Designing a nanobody against a flavodoxin family protein

The target is a flavodoxin family protein from Nitrososphaerota, possibly one domain of it.

Target sequence: MDLLVAFKNDAAGHNMAKHISQNMEKDGDMYRGKNFDLIEIDTPAISADWLDEQYDYDGFVFLSKTCS

Starting nanobody, numbered sequentially rather than by an antibody scheme: QVQLVESGGGSVQAGGSLRLSCAASGNISIFYRVGWFRQGPGKEREGVASIRISDGRTYYTDSVKGRFTISQDNAKNTIYLQMNSLKPEDTAMYFCAGRTRAGPLKVLVEEFAYWGRGTQVTVSS

Structure prediction before any mutation:
Amino acid sequence: MDLLVAFKNDAAGHNMAKHISQNMEKDGDMYRGKNFDLIEIDTPAISADWLDEQYDYDGFVFLSKTCS
Amino acid sequence: QVQLVESGGGSVQAGGSLRLSCAASGNISIFYRVGWFRQGPGKEREGVASIRISDGRTYYTDSVKGRFTISQDNAKNTIYLQMNSLKPEDTAMYFCAGRTRAGPLKVLVEEFAYWGRGTQVTVSS
Repeated sequence: MDLLVAFKNDAAGHNMAKHISQNMEKDGDMYRGKNFDLIEIDTPAISADWLDEQYDYDGFVFLSKTCS
Repeated sequence: QVQLVESGGGSVQAGGSLRLSCAASGNISIFYRVGWFRQGPGKEREGVASIRISDGRTYYTDSVKGRFTISQDNAKNTIYLQMNSLKPEDTAMYFCAGRTRAGPLKVLVEEFAYWGRGTQVTVSS
């Protein structure tokens, strides 16, 4: 089961990504992990449906917008 | 370890059809996706179509939508590319390739790690 975890391109998103990605390899604009991949998104309107049109994963997880 | 071997290339007149085959020498299920790429004279290799091995979900580049169909034969460990309404601009060396991980839906060369040697398709006017 391959999951894509998306984080927002803001200070909160980057702080979460920094901690999550410590054991992941950066591959272009993505971080590759054992259990999931991680990607930065630039627009607040991105949805699971939009990601499914651009990325080929079994599921999508969005990091919290309220994390600060 | 797993080898991909293309076949079915040849010469055809514009408007004609060809079916390419990509046979896997090992278990094709190691791939997340198998796709077709092509490289025309003086051009860079570009993605054409891909298929997700687990469920058959397909993707096509705009230039071939409606004309090309990618499919799989689970019993024969083989991926097909049916090419209809061929045009001279479809002339290229066609490569089968496999990727073992999820990623972008677009058929990008850098996402695929297993490559066949290619089969030539020539479309004359």

All structures and binding outcomes here are computed predictions, not experimental measurements.

1. Problem: Y32M + E110S + E111W. Binder Tyr32 (CDR1) packs on target Asp2 and Asp56 and hydrogen-bonds to the latter's backbone. In CDR3, Glu110 has no steady contact, while Glu111 pairs with target Arg32 but lies near target Asp27. Is this a predicted downgrade from the starting sequence? Solution: No, an upgrade, and it becomes the parent sequence. Met32 keeps only the Asp56 packing. Ser110 and Trp111 both hydrogen-bond to target Asp27, the serine's backbone bonds to target Arg32, and the tryptophan packs on target Met30 and Arg32. Replacing charge repulsion with hydrogen bonds plausibly helps, though no mutation is tested alone.

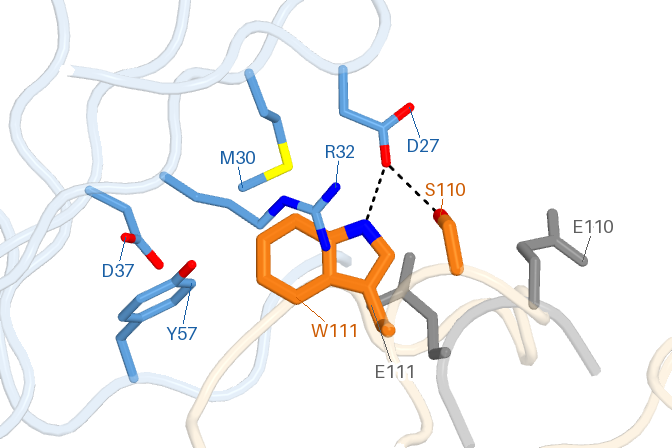
E111W and E110S near target Asp27, Met30 and Arg32, with old side chains gray, new ones orange and target residues blue. Throughout, dashed lines are the polar contacts of just the one model drawn; the text follows the consensus of the predictions, so the two can differ.

2. Problem: R52P + A102L + S110D. Binder Arg52 (CDR2) forms a salt bridge with target Asp56, Ala102 (CDR3) packs on target Asp2 and Tyr57, and Ser110 bonds to target Asp27 and Arg32. Is the binder predicted to become stickier? Solution: No, far less sticky, so the parent sequence stays. No reliable pose emerges. A lost salt bridge, crowding by leucine or a new acid beside target Asp27 could each be responsible.

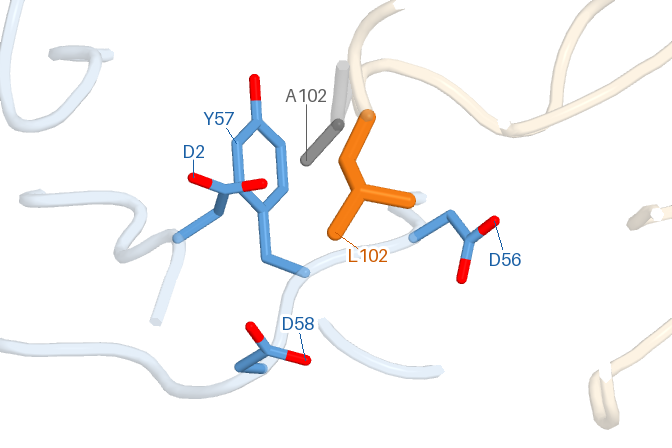
A102L beside target Asp2, Asp56 and Tyr57.

3. Problem: W111L. Binder Trp111 hydrogen-bonds to target Asp27 and lies against target Met30 and Arg32. Does the mutation leave predicted binding intact? Solution: No, it impairs binding and is dropped. The variant cannot be placed with confidence. Leucine lacks both the broad ring and its hydrogen-bond donor, suggesting that hydrophobicity alone is not enough here.

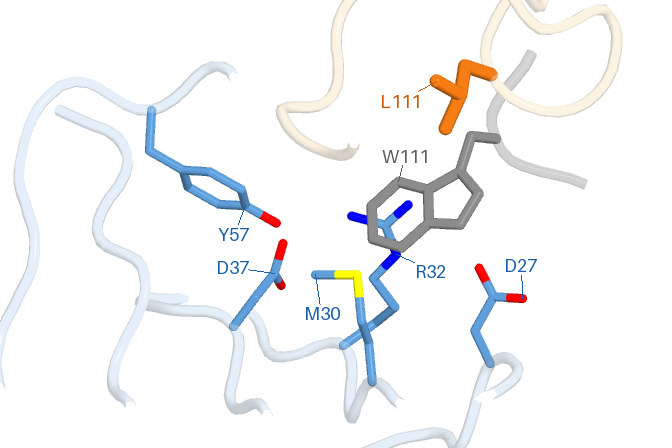
W111L beside target Asp27, Met30 and Arg32.

4. Problem: M32R. Binder Met32 only packs against target Asp56. Does this make a weaker binder in the prediction? Solution: No, a stronger one, and it becomes the parent sequence. Binder Arg32 keeps that packing, bonds to the Asp56 backbone and forms salt bridges with target Asp2, Asp56 and Asp58. A long, positively charged side chain appears well matched to this acidic cluster.

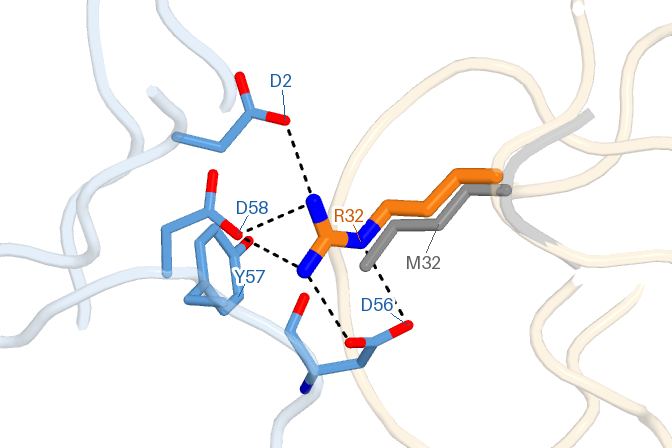
M32R beside target Asp2, Asp56 and Asp58.

5. Problem: A102G + P104I + L105F, all in CDR3. Binder Ala102 packs on target Asp2 and Tyr57, and Pro104 on target Met30 and Tyr55. Leu105 lies along target Gln54, Tyr55 and Asp56, bonding backbone to backbone with Gln54. Is the variant predicted to bind worse than the parent sequence? Solution: Yes, far worse, and it is discarded. Gly102 trades packing for a backbone bond to target Asp2, Ile104 misses target Met30, and Phe105 keeps leucine's contacts. Binder Trp111 loses its bond to target Asp27. Removing proline may loosen the loop, but the blame cannot be assigned.

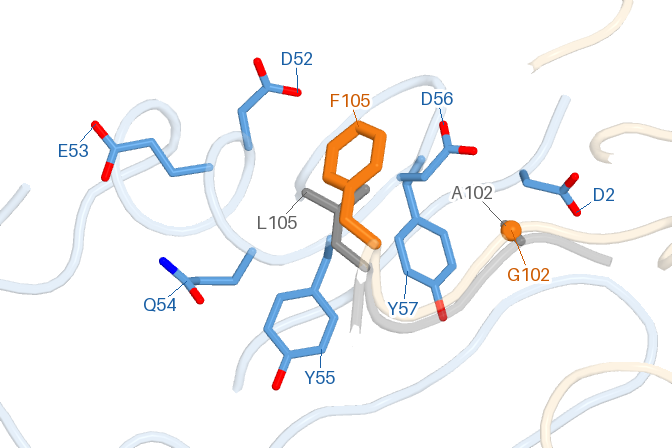
L105F and A102G near target Asp2, Gln54, Tyr55, Asp56 and Tyr57.

6. Problem: R32Y + R52L + R57T. Binder Arg32 pairs with target Asp2, Asp56 and Asp58. In CDR2, Arg52 pairs with target Asp56, and Arg57 holds target Asp52 by a salt bridge and a backbone contact. Should this count as a predicted downgrade? Solution: Yes, a large one, so the parent sequence stands. Tyr32 packs on target Asp56 and hydrogen-bonds to its backbone and to Asp58, while Leu52 and Thr57 make no lasting contact. Stripping positive charge from a surface that faces acids is the likely cost.

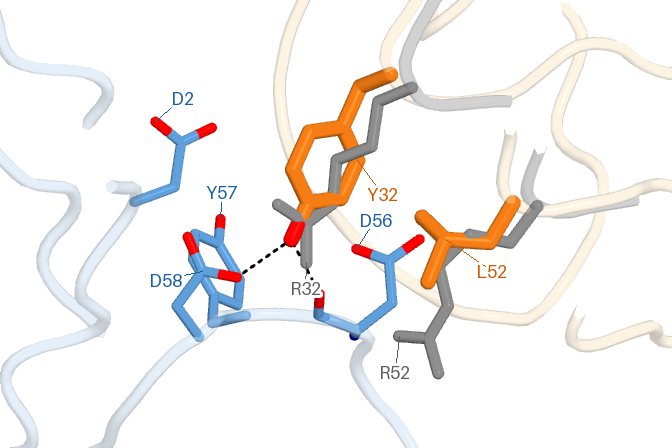
R32Y and R52L near target Asp2, Asp56 and Asp58.

7. Problem: I30S. Binder Ile30, in CDR1, has no steady contact with the target. Is the serine variant expected to be stickier? Solution: No, about equally sticky, and the parent sequence is kept. Ser30 does not engage the target either, which probably explains the indifference.

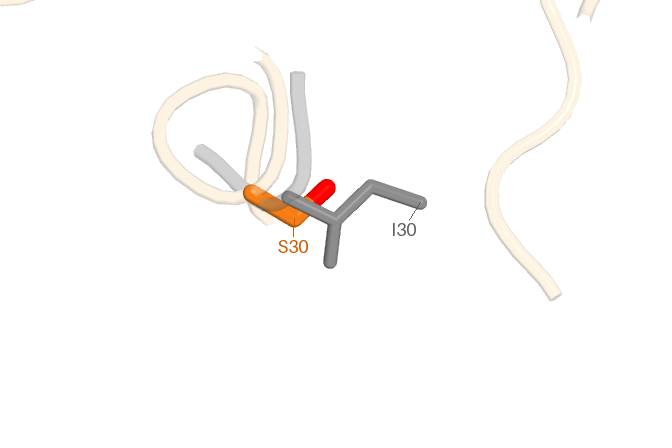
I30S, with no target residue close enough to be drawn.

8. Problem: R32Y, alone this time. Binder Arg32 bridges target Asp2, Asp56 and Asp58. Does predicted binding survive intact? Solution: No, it is greatly impaired, and arginine stays. Tyr32 still touches all three acids through packing or hydrogen bonds, but forms no salt bridges. Binder Ser110 and Trp111 also lose their bonds to target Asp27. Neutral contacts seem a poor substitute for charge, and this mutation suffices for a large loss without the CDR2 changes of step 6.

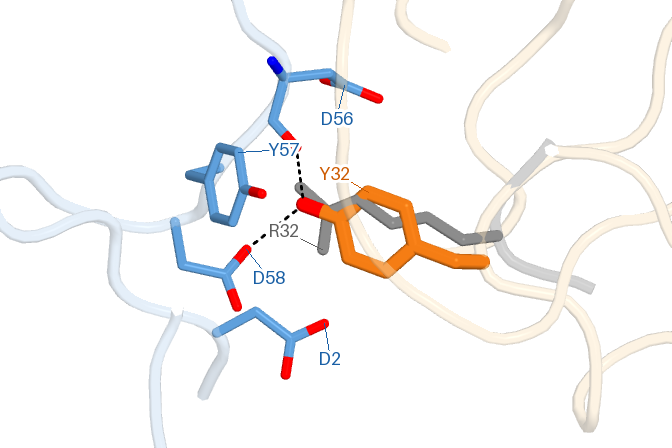
R32Y beside target Asp2, Asp56 and Asp58.

9. Problem: T100E + A102G, both in CDR3. Binder Thr100 has no steady contact, and Ala102 packs on target Asp2 and Tyr57. Is the result predicted to be a weaker binder? Solution: No, a stronger one, and it becomes the parent sequence. Glu100 only grazes target Asp2, while Gly102 bonds to that residue through its backbone. Binder Arg101 gains a salt bridge with target Asp2, Gly103 a backbone bond to target Tyr57, and Trp111 packing on target Asp37. Glycine may let the loop settle closer, although neither mutation is isolated and A102G also appears in the much weaker variant of step 5.

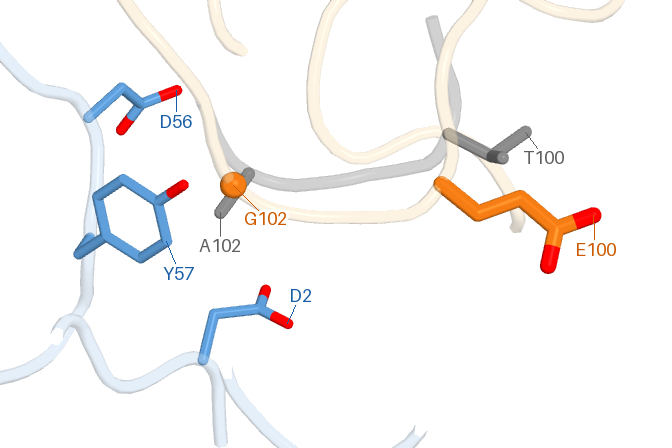
A102G and T100E near target Asp2, Asp56 and Tyr57.

10. Problem: G102D. The backbone of binder Gly102 hydrogen-bonds to target Asp2. Is the variant worse at binding than the parent sequence, as modelled? Solution: Yes, far worse, so glycine stays. No dependable pose is found. Aspartate probably brings both unwanted bulk and negative charge up against target Asp2.

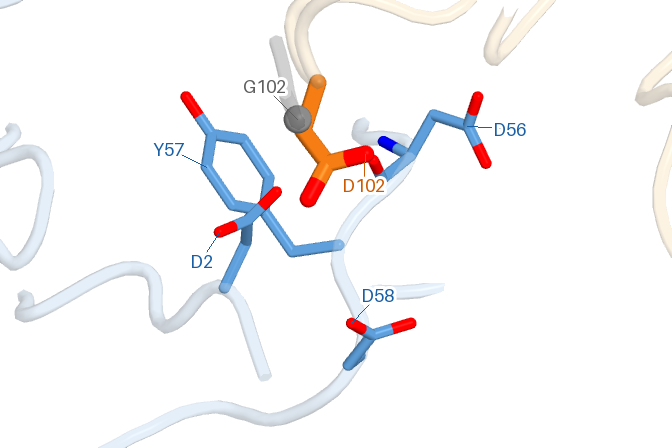
G102D beside target Asp2, Asp56 and Asp58.

11. Problem: R32Q. Binder Arg32 now packs on target Asp2, Asp56 and Tyr57, and pairs with target Asp2, Asp56 and Asp58. Is glutamine a predicted downgrade? Solution: Yes, a downgrade, and it is not kept. Gln32 hydrogen-bonds only to target Asp56, at its side chain and backbone. Being polar but neutral, it apparently cannot hold the whole acidic cluster.

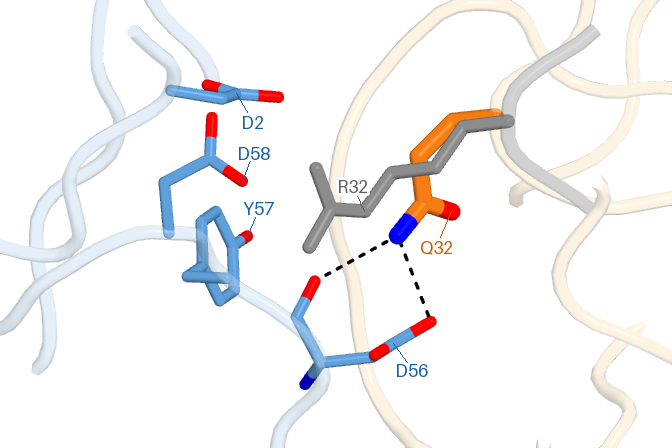
R32Q beside target Asp2, Asp56, Tyr57 and Asp58.

12. Problem: G103V + L105M. The backbone of binder Gly103 bonds to target Asp56 and Tyr57. Leu105 bonds to the backbone of target Gln54 and packs along residues 54 to 56. Does predicted stickiness rise? Solution: No, it is about equal, and the parent sequence remains. Val103 keeps the Asp56 bond, binder Gly102 takes over the one to target Tyr57, and Met105 reproduces leucine's contacts. Binder Arg57 lets go of target Asp52, and Arg99 switches from target Asp56 to Asp37. Backbone bonds can survive a change of side chain, which may explain the tolerance.

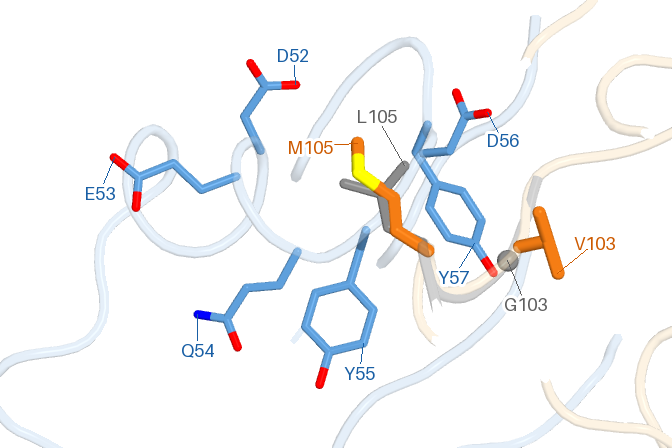
L105M and G103V along target Gln54, Tyr55, Asp56 and Tyr57.

13. Problem: R32H + G103K. Binder Arg32 spans the target's acidic cluster, and Gly103 makes backbone bonds to target Asp56 and Tyr57. Is binding expected to stay intact? Solution: No, it is severely impaired, and both mutations are dropped. The prediction gives no trustworthy pose. Histidine is shorter than arginine and mostly neutral, so lost salt bridges are a plausible cause, though lysine could also disturb the loop.

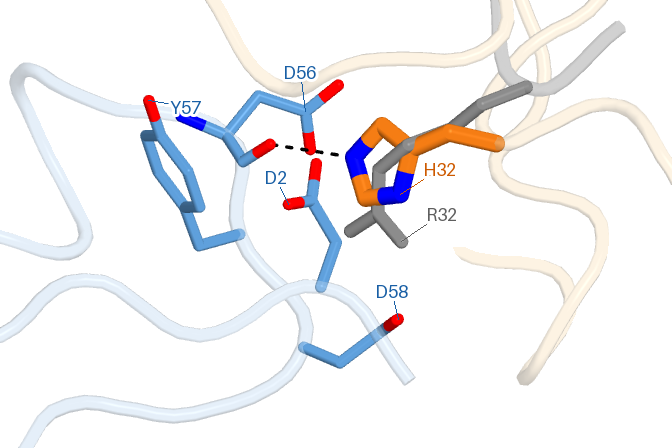
R32H beside target Asp2, Asp56 and Asp58.

14. Problem: R32W + P104L. Binder Arg32 pairs with target Asp2, Asp56 and Asp58, while Pro104 rests on target Met30 and Tyr55. Does this weaken predicted binding? Solution: Yes, greatly, and the parent sequence stays. Trp32 packs on all three acids and target Tyr57 and hydrogen-bonds to Asp56, but carries no charge. Leu104 loses target Met30, as isoleucine does in step 5. Broad packing seems not to replace salt bridges, although either mutation may contribute.

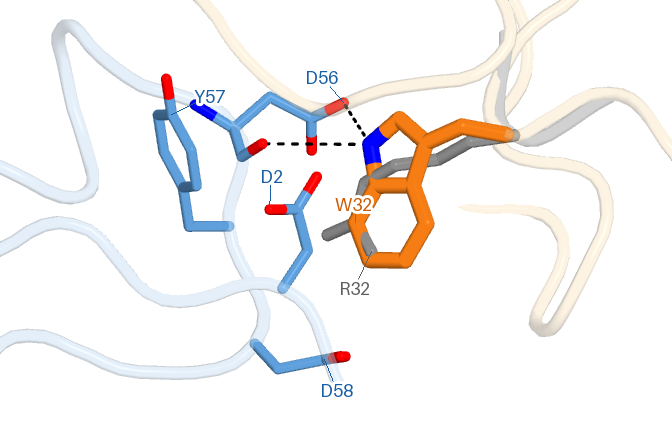
R32W beside target Asp2, Asp56, Tyr57 and Asp58.

15. Problem: R32P + G102S. Binder Arg32 engages the same acidic cluster, and Gly102 bonds through its backbone to target Asp2. Is the variant predicted to be worse than the parent sequence? Solution: Yes, far worse, and it is set aside. Pro32 has no stable contact. Ser102 keeps the backbone bond and adds hydrogen bonds and packing around target Asp2, Asp56 and Tyr57, but the contacts gained by binder Arg101, Gly103 and Trp111 in step 9 vanish. Losing arginine probably matters, and serine's own effect is unresolved.

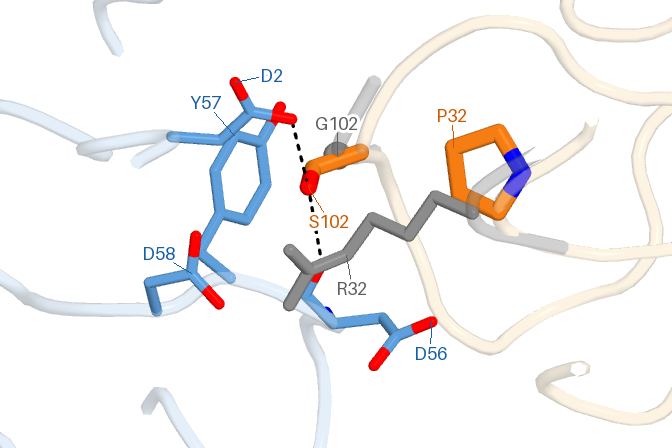
G102S and R32P near target Asp2, Asp56, Tyr57 and Asp58.

16. Problem: R57S + L105I + S110T. Binder Arg57 holds target Asp52, Leu105 lies along target Gln54 to Asp56, and Ser110 bonds to target Asp27 and Arg32. Does this amount to a predicted downgrade? Solution: No, essentially a lateral move, and the parent sequence is retained. Ser57 loses touch with the target, while Ile105 and Thr110 preserve their predecessors' contacts. As in step 12, the salt bridge to target Asp52 looks dispensable.

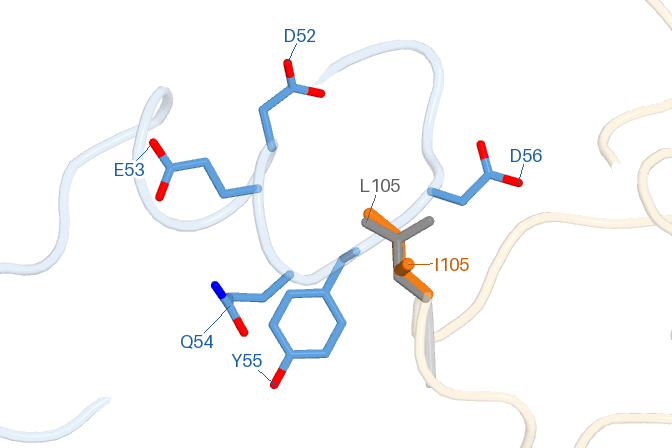
L105I beside target Gln54, Tyr55 and Asp56.

17. Problem: R99Q + S110E. Binder Arg99 (CDR3) forms a salt bridge with target Asp56, and Ser110 bonds to target Asp27 and, through its backbone, Arg32. Is the modelled binder stickier? Solution: No, less sticky, so the parent sequence stays. Gln99 makes no consistent contact. Glu110 keeps the backbone bond but puts a negative charge near target Asp27. The lost salt bridge and the repulsion may both contribute.

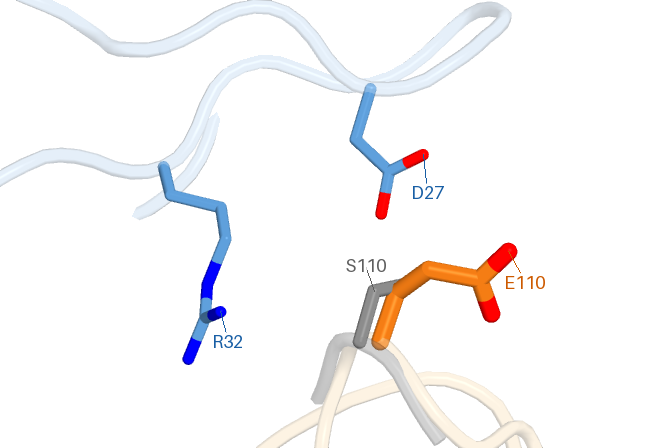
S110E beside target Asp27 and Arg32.

The best design comes from step 9 and carries Y32R + T100E + A102G + E110S + E111W relative to the start. It is predicted to bind far better than the starting nanobody, with a confidently modelled interface.

Final sequence: QVQLVESGGGSVQAGGSLRLSCAASGNISIFRRVGWFRQGPGKEREGVASIRISDGRTYYTDSVKGRFTISQDNAKNTIYLQMNSLKPEDTAMYFCAGRERGGPLKVLVSWFAYWGRGTQVTVSS

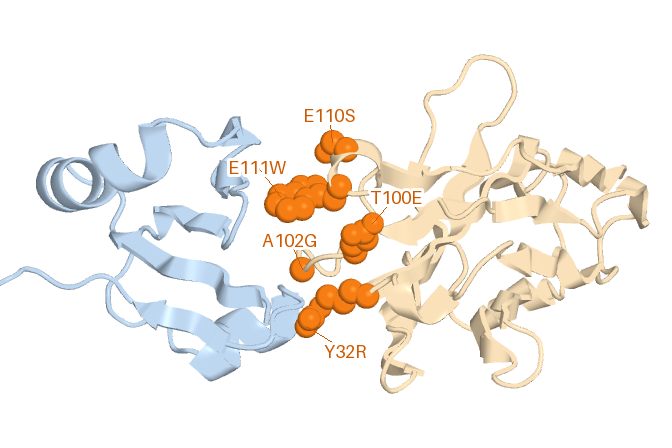
The final complex, with the target pale blue, the binder pale orange and side chains that differ from the start as orange spheres.

The predictions favor positive charge facing the target's Asp2, Asp56 and Asp58. Arginine at binder position 32 has the clearest support, outperforming methionine, tyrosine and glutamine in single mutations. Binder Arg33, Arg52 and Arg99 also pair with target Asp56, and Arg101 with target Asp2 and Asp37, though their individual worth is untested. Binder Arg57 appears less important.

In CDR3, the predictions favor glycine at 102, adopted together with Glu100, and backbone bonds from positions 102, 103 and 105 to target Asp2, Asp56, Tyr57 and Gln54. Binder Pro104 covers target Met30 and Tyr55 and seems worth keeping, though it is never changed alone. Position 105 accepts leucine, methionine or isoleucine in the combinations tried. Near target Asp27, a small hydroxyl side chain suits binder position 110, and tryptophan suits 111, where it can both hydrogen-bond and pack on target Met30, Arg32 and Asp37.

The predictions argue against neutral replacements for binder Arg32, leucine at 111 and aspartate at 102, and, less directly, against acids at 110.